The target is a DUF6922 domain-containing protein from the Patescibacteria group.

Target sequence: MKIPKSLHRYFWDVNVKKLDPKEKPYFVISRLLDKGNEKAVRWIKDNYRQEQIKDTFRNIMDFSEKTGRFWSLILKIPEEEVKCLQPFYLKMRKTHWPY

Starting minibinder sequence: PEEKKRELYERLRRLLDRVLKIAAESGSGKLSKEEEREFDRELPEIFEAMPKVPGANPFVVLKDFFDEEPKNEDEAKAFKHLRKLIYKQYFENN

All structures, and the effect of every mutation on binding, are computational predictions rather than measurements.

## Step 1: N57→T

Consider N57→T, which is predicted to weaken binding sharply. From a binder loop, N57 hydrogen-bonds to the backbone of target G36 and rests against target N37. The variant has no reliable placement on the target. The shorter, branched threonine may be unable to reach the same backbone.

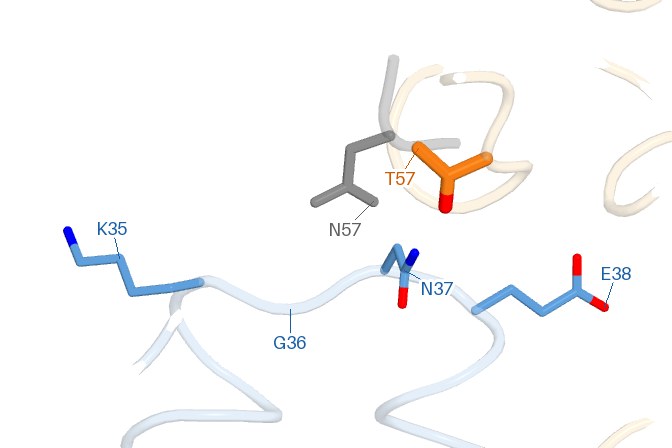
N57→T beside target G36 and N37, with the old side chain in gray, the new one in orange and target residues in blue. Throughout, dashed lines are the polar contacts of just the one model drawn; the text follows the consensus of the predictions, so the two can differ.

## Step 2: K63→Y

Set against the working design, the K63→Y variant is inferior in predicted binding. K63, on binder helix 3, lies along target K66, T67 and F70, hydrogen-bonding to T67 and the backbone of target L33 and D34. The variant's position is uncertain, but a rigid ring probably cannot reproduce the bonds of lysine's amine.

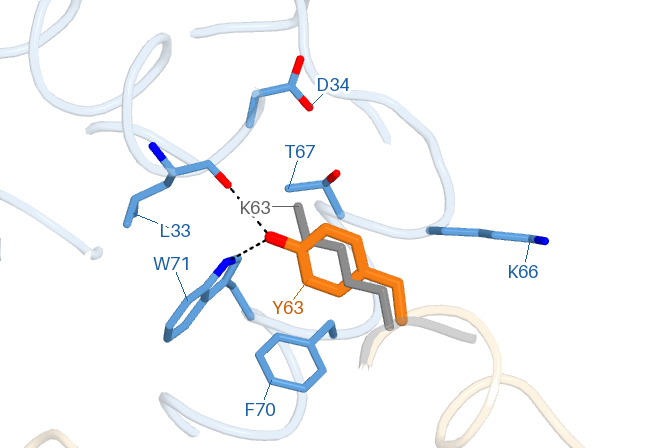
K63→Y near target L33, D34, T67 and F70.

## Step 3: K63→M

Introducing K63→M greatly decreases predicted affinity, and no dependable complex emerges. Methionine resembles lysine in length and flexibility but has no charge and cannot donate hydrogen bonds, which suggests that packing alone is insufficient here.

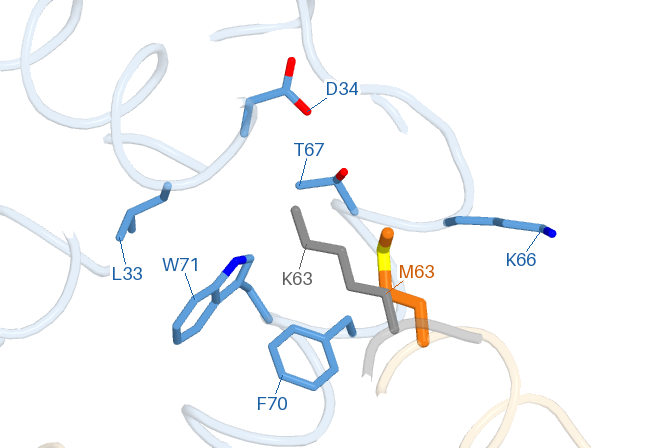
K63→M with target L33, D34, K66 and T67.

## Step 4: Y90→E

The modelled effect of Y90→E is a large drop in target engagement. Y90, on binder helix 4, touches and hydrogen-bonds to target E38. Glutamate would put a negative charge beside that acidic residue, so repulsion is plausible, although the variant cannot be placed with confidence.

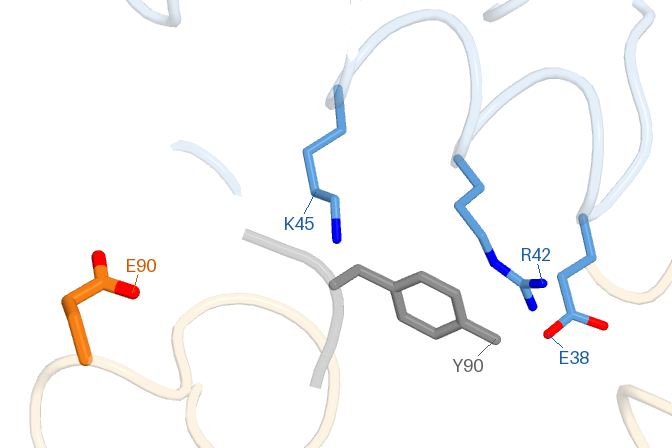
Y90→E laid onto the earlier design's pose, near target E38, R42 and K45.

## Step 5: Y90→L

Y90→L is predicted to make the design bind far better. Leucine gives up the hydrogen bond to target E38 and settles against target V41 and W71, while binder N57 gains a hydrogen bond to the backbone of target K35. Reaching this hydrophobic patch appears to be worth more than the polar contact. The mutation enters the working design.

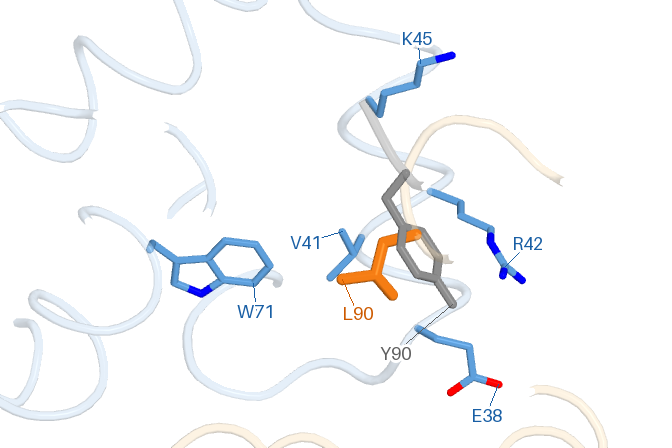
Y90→L among target E38, V41 and W71.

## Step 6: F91→D

Consider F91→D, which is expected to worsen binding severely. F91, on binder helix 4, lies against target K45, W71 and L75. No trustworthy arrangement is found for the variant. A small, charged aspartate is probably a poor substitute for a ring covering this largely nonpolar surface.

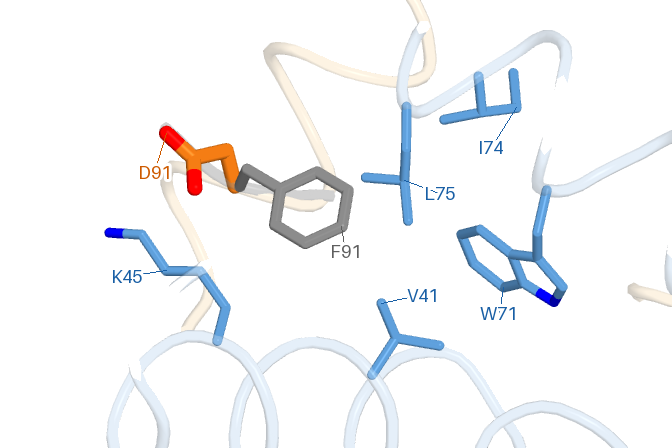
F91→D superimposed on the earlier design's pose, with target K45, W71 and L75.

## Step 7: K63→V

Compared with the working design, the K63→V variant shows weaker computed binding. Valine still touches target K66 and F70 but loses the hydrogen bonds to target T67 and the D34 backbone. Together with the tyrosine and methionine results, this points to the lysine amine as the important feature.

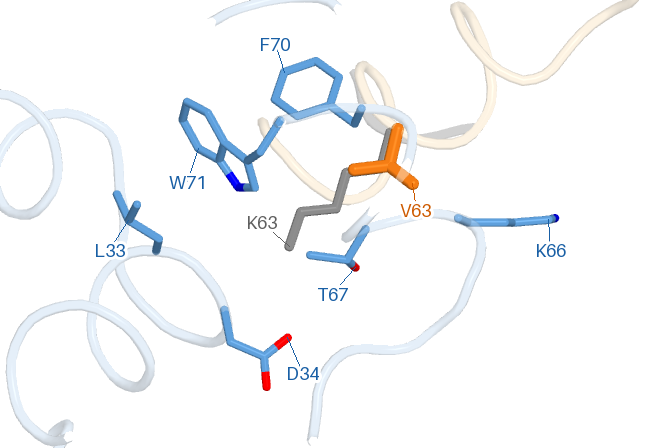
K63→V beside target D34, K66, T67 and F70.

## Step 8: H81→R

Introducing H81→R leaves predicted affinity essentially unchanged. Neither side chain at this helix 4 position contacts the target consistently, which may explain the tolerance. Elsewhere, binder P58 replaces binder F47 against target E38, and binder N57 loses its bond to target K35, with no evident net effect. H81 stays.

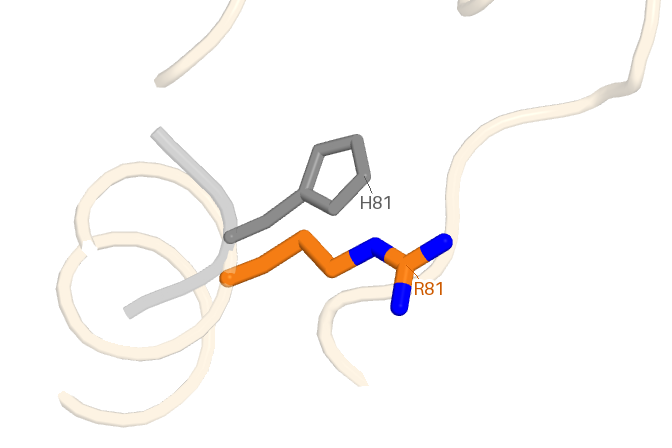
H81→R, with no target residue close enough to be drawn.

## Step 9: F59→W

With F59→W, modelled target engagement falls steeply. F59, on binder helix 3, is surrounded by target N37, E38, V41, F70 and W71. The variant's binding mode is unresolved, but the larger indole may not fit a site that accommodates a phenyl ring.

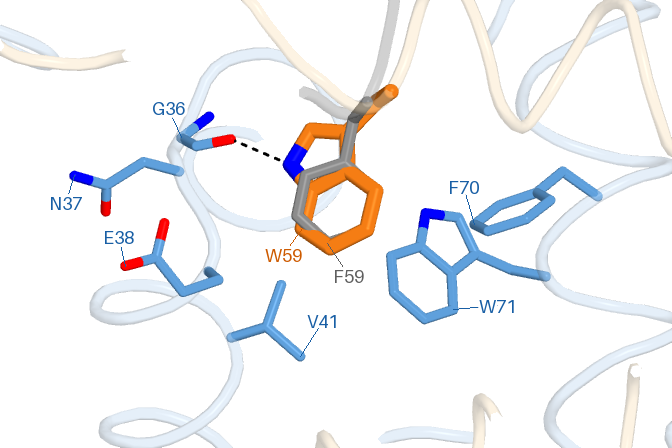
F59→W among target N37, E38, V41, F70 and W71.

## Step 10: L90→R

L90→R makes the design bind much worse in the prediction, leaving no credible docked structure. Arginine would bring a long, charged side chain to where leucine meets target V41 and W71. Since glutamate also fares badly, the position seems to prefer a nonpolar group to either charge.

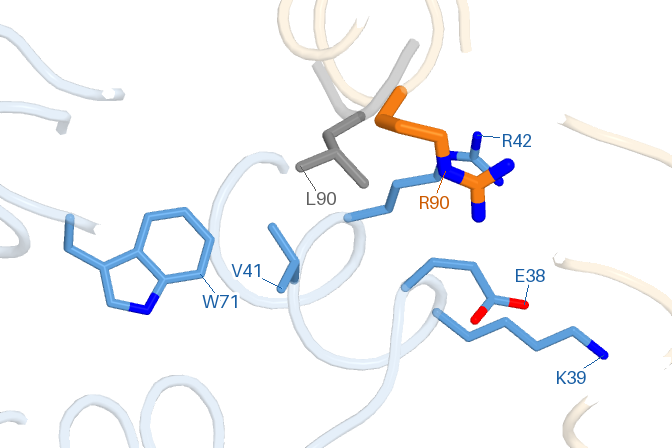
L90→R laid onto the earlier design's pose, near target V41, R42 and W71.

## Step 11: D67→L

Consider D67→L, which is predicted to improve binding. D67, on binder helix 3, touches target K66 and forms a salt bridge with target R69. Leucine packs against both, while binder I86 loses contact with target I74. Lysine and arginine have long hydrocarbon stems, and covering them may outweigh the lost salt bridge. L67 is carried forward with L90.

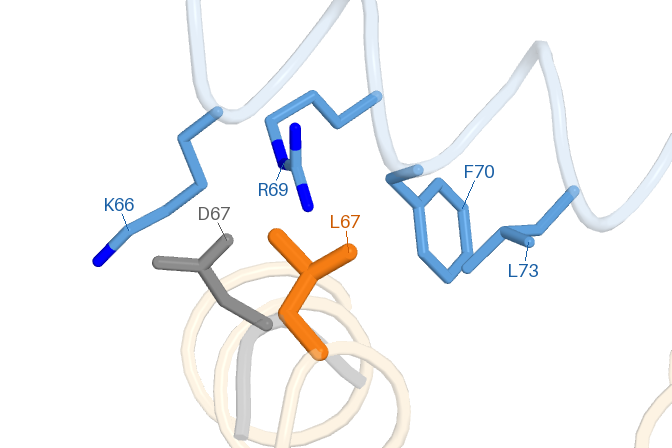
D67→L beside target K66, R69 and F70.

## Step 12: F59→P

Set against the working design, the F59→P variant is far inferior in predicted binding and has no well-defined position on the target. Proline cannot supply the ring that meets target V41, F70 and W71, and it may also distort binder helix 3. Taken with tryptophan, it suggests a narrow preference in size and shape.

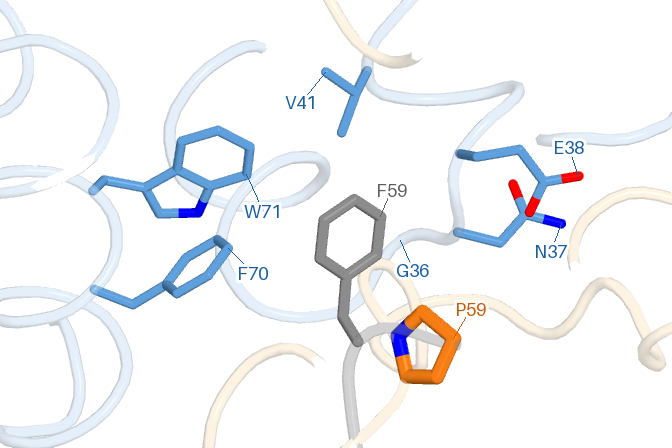
F59→P superimposed on the earlier design's pose, with target V41, F70 and W71.

## Step 13: P51→D

Introducing P51→D increases predicted affinity. P51, on binder helix 2, only grazes target K39, whereas aspartate packs against it and forms a salt bridge. This pairing probably accounts for the gain, even though binder E48 now sits near the like-charged target E38. D51 joins L67 and L90 in the working design.

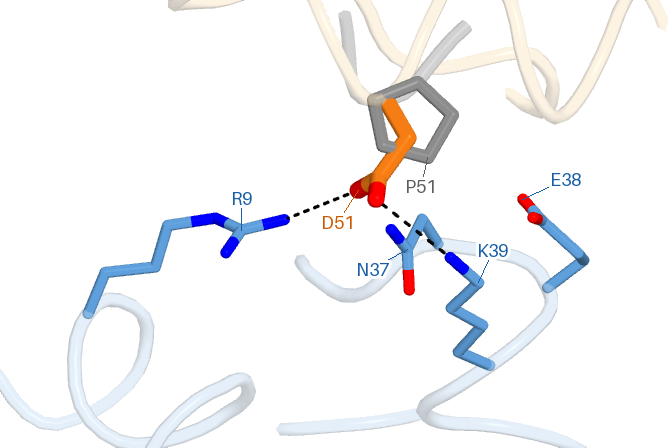
P51→D near target N37, E38 and K39.

## Step 14: N57→Y

The computed effect of N57→Y is reduced target engagement. Tyrosine leans on target Y10, giving up asparagine's contact with target N37 and its hydrogen bonds to the K35 and G36 backbone. A new bond from binder D51 to target N37 apparently does not compensate. As with threonine, the result suggests that asparagine's geometry suits this stretch of backbone.

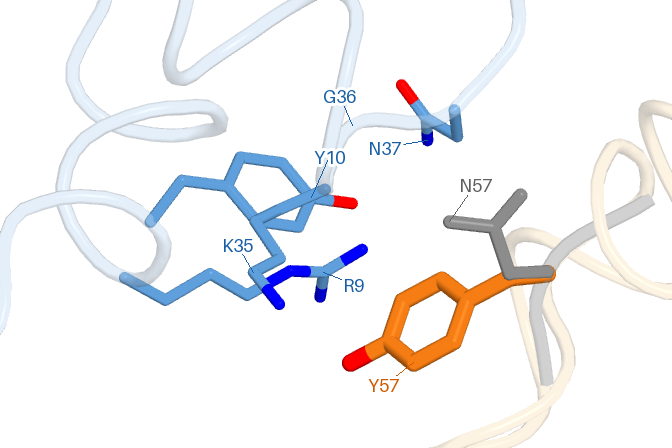
N57→Y with target Y10, K35, G36 and N37.

## Step 15: L67→I

L67→I is predicted to make little difference to binding. Isoleucine keeps the contacts with target K66 and R69 and adds target F70. Binder K63 gains a bond to the backbone of target L33, and binder D64 and I86 gain packing against target K66 and I74, respectively. The added contacts do not explain the level outcome, and L67 stays.

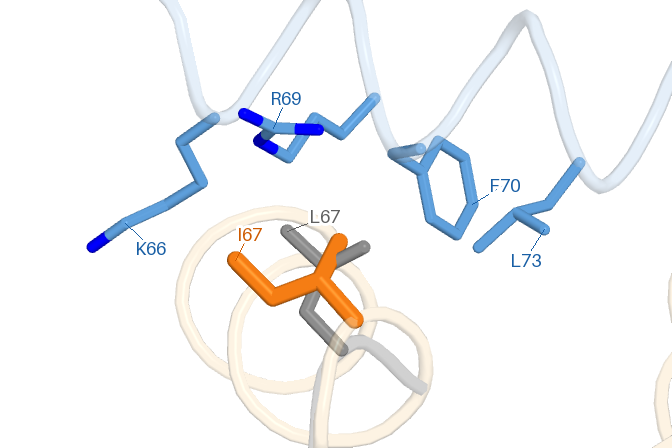
L67→I beside target K66, R69 and F70.

## Step 16: D51→E

Consider D51→E, which leaves expected binding about the same. Glutamate still touches target K39 but moves its salt bridge to target R9, hydrogen-bonds to target N37 and approaches the negative charge of target E38. These changes may roughly cancel. The working design keeps D51.

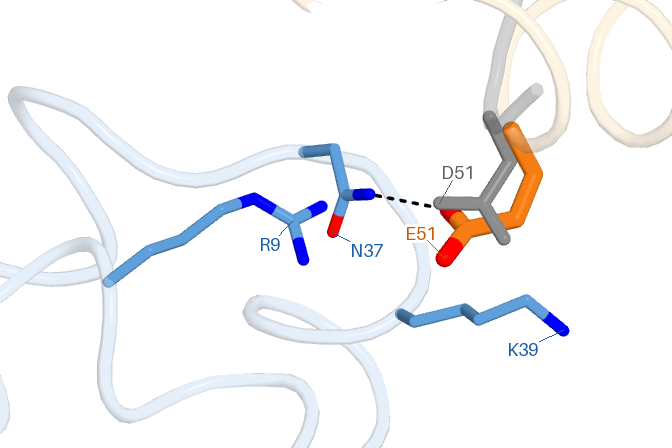
D51→E near target R9, N37 and K39.

## Step 17: F66→L

The F66→L variant is comparable to the working design in predicted binding. Both side chains reach from binder helix 3 to target F70, so this contact does not seem to require an aromatic ring. Binder F66 is retained.

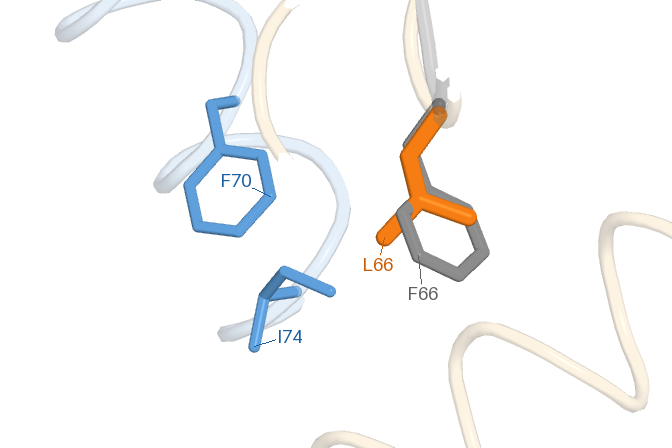
F66→L with target F70 and I74.

## The overall best design

The best design combines Y90→L, D67→L and P51→D and is predicted to bind far better than the starting sequence.

Final sequence: PEEKKRELYERLRRLLDRVLKIAAESGSGKLSKEEEREFDRELPEIFEAMDKVPGANPFVVLKDFFLEEPKNEDEAKAFKHLRKLIYKQLFENN

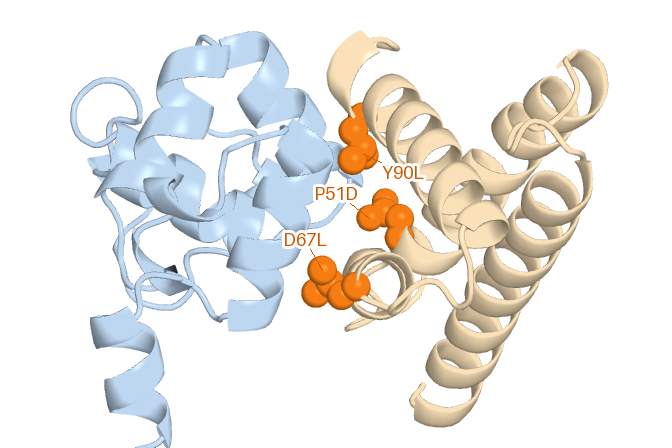
The whole final complex, with the target in pale blue, the binder in pale orange and the side chains that differ from the start as orange spheres.

## What this target wants from a binder

The predictions favor nonpolar side chains from binder helices 3 and 4 over the target surface formed by V41, F70, W71 and L75. Of the residues tried, phenylalanine does best at binder positions 59 and 91, and leucine at 90. Leucine or isoleucine suits binder position 67, against target K66 and R69, and phenylalanine or leucine serves at binder position 66.

They also favor specific polar contacts around that patch: binder N57 to the backbone of target K35 and G36, binder K63 to target T67 and the D34 backbone, and an acidic residue at binder position 51 paired with target K39 or R9. Binder L62, D64, R83 and Y87 are among the other modelled contacts, but their preferences are untested.

In the binder, the predictions argue against replacing N57 or K63, placing tryptophan or proline at 59, and introducing either charge at 90 or aspartate at 91.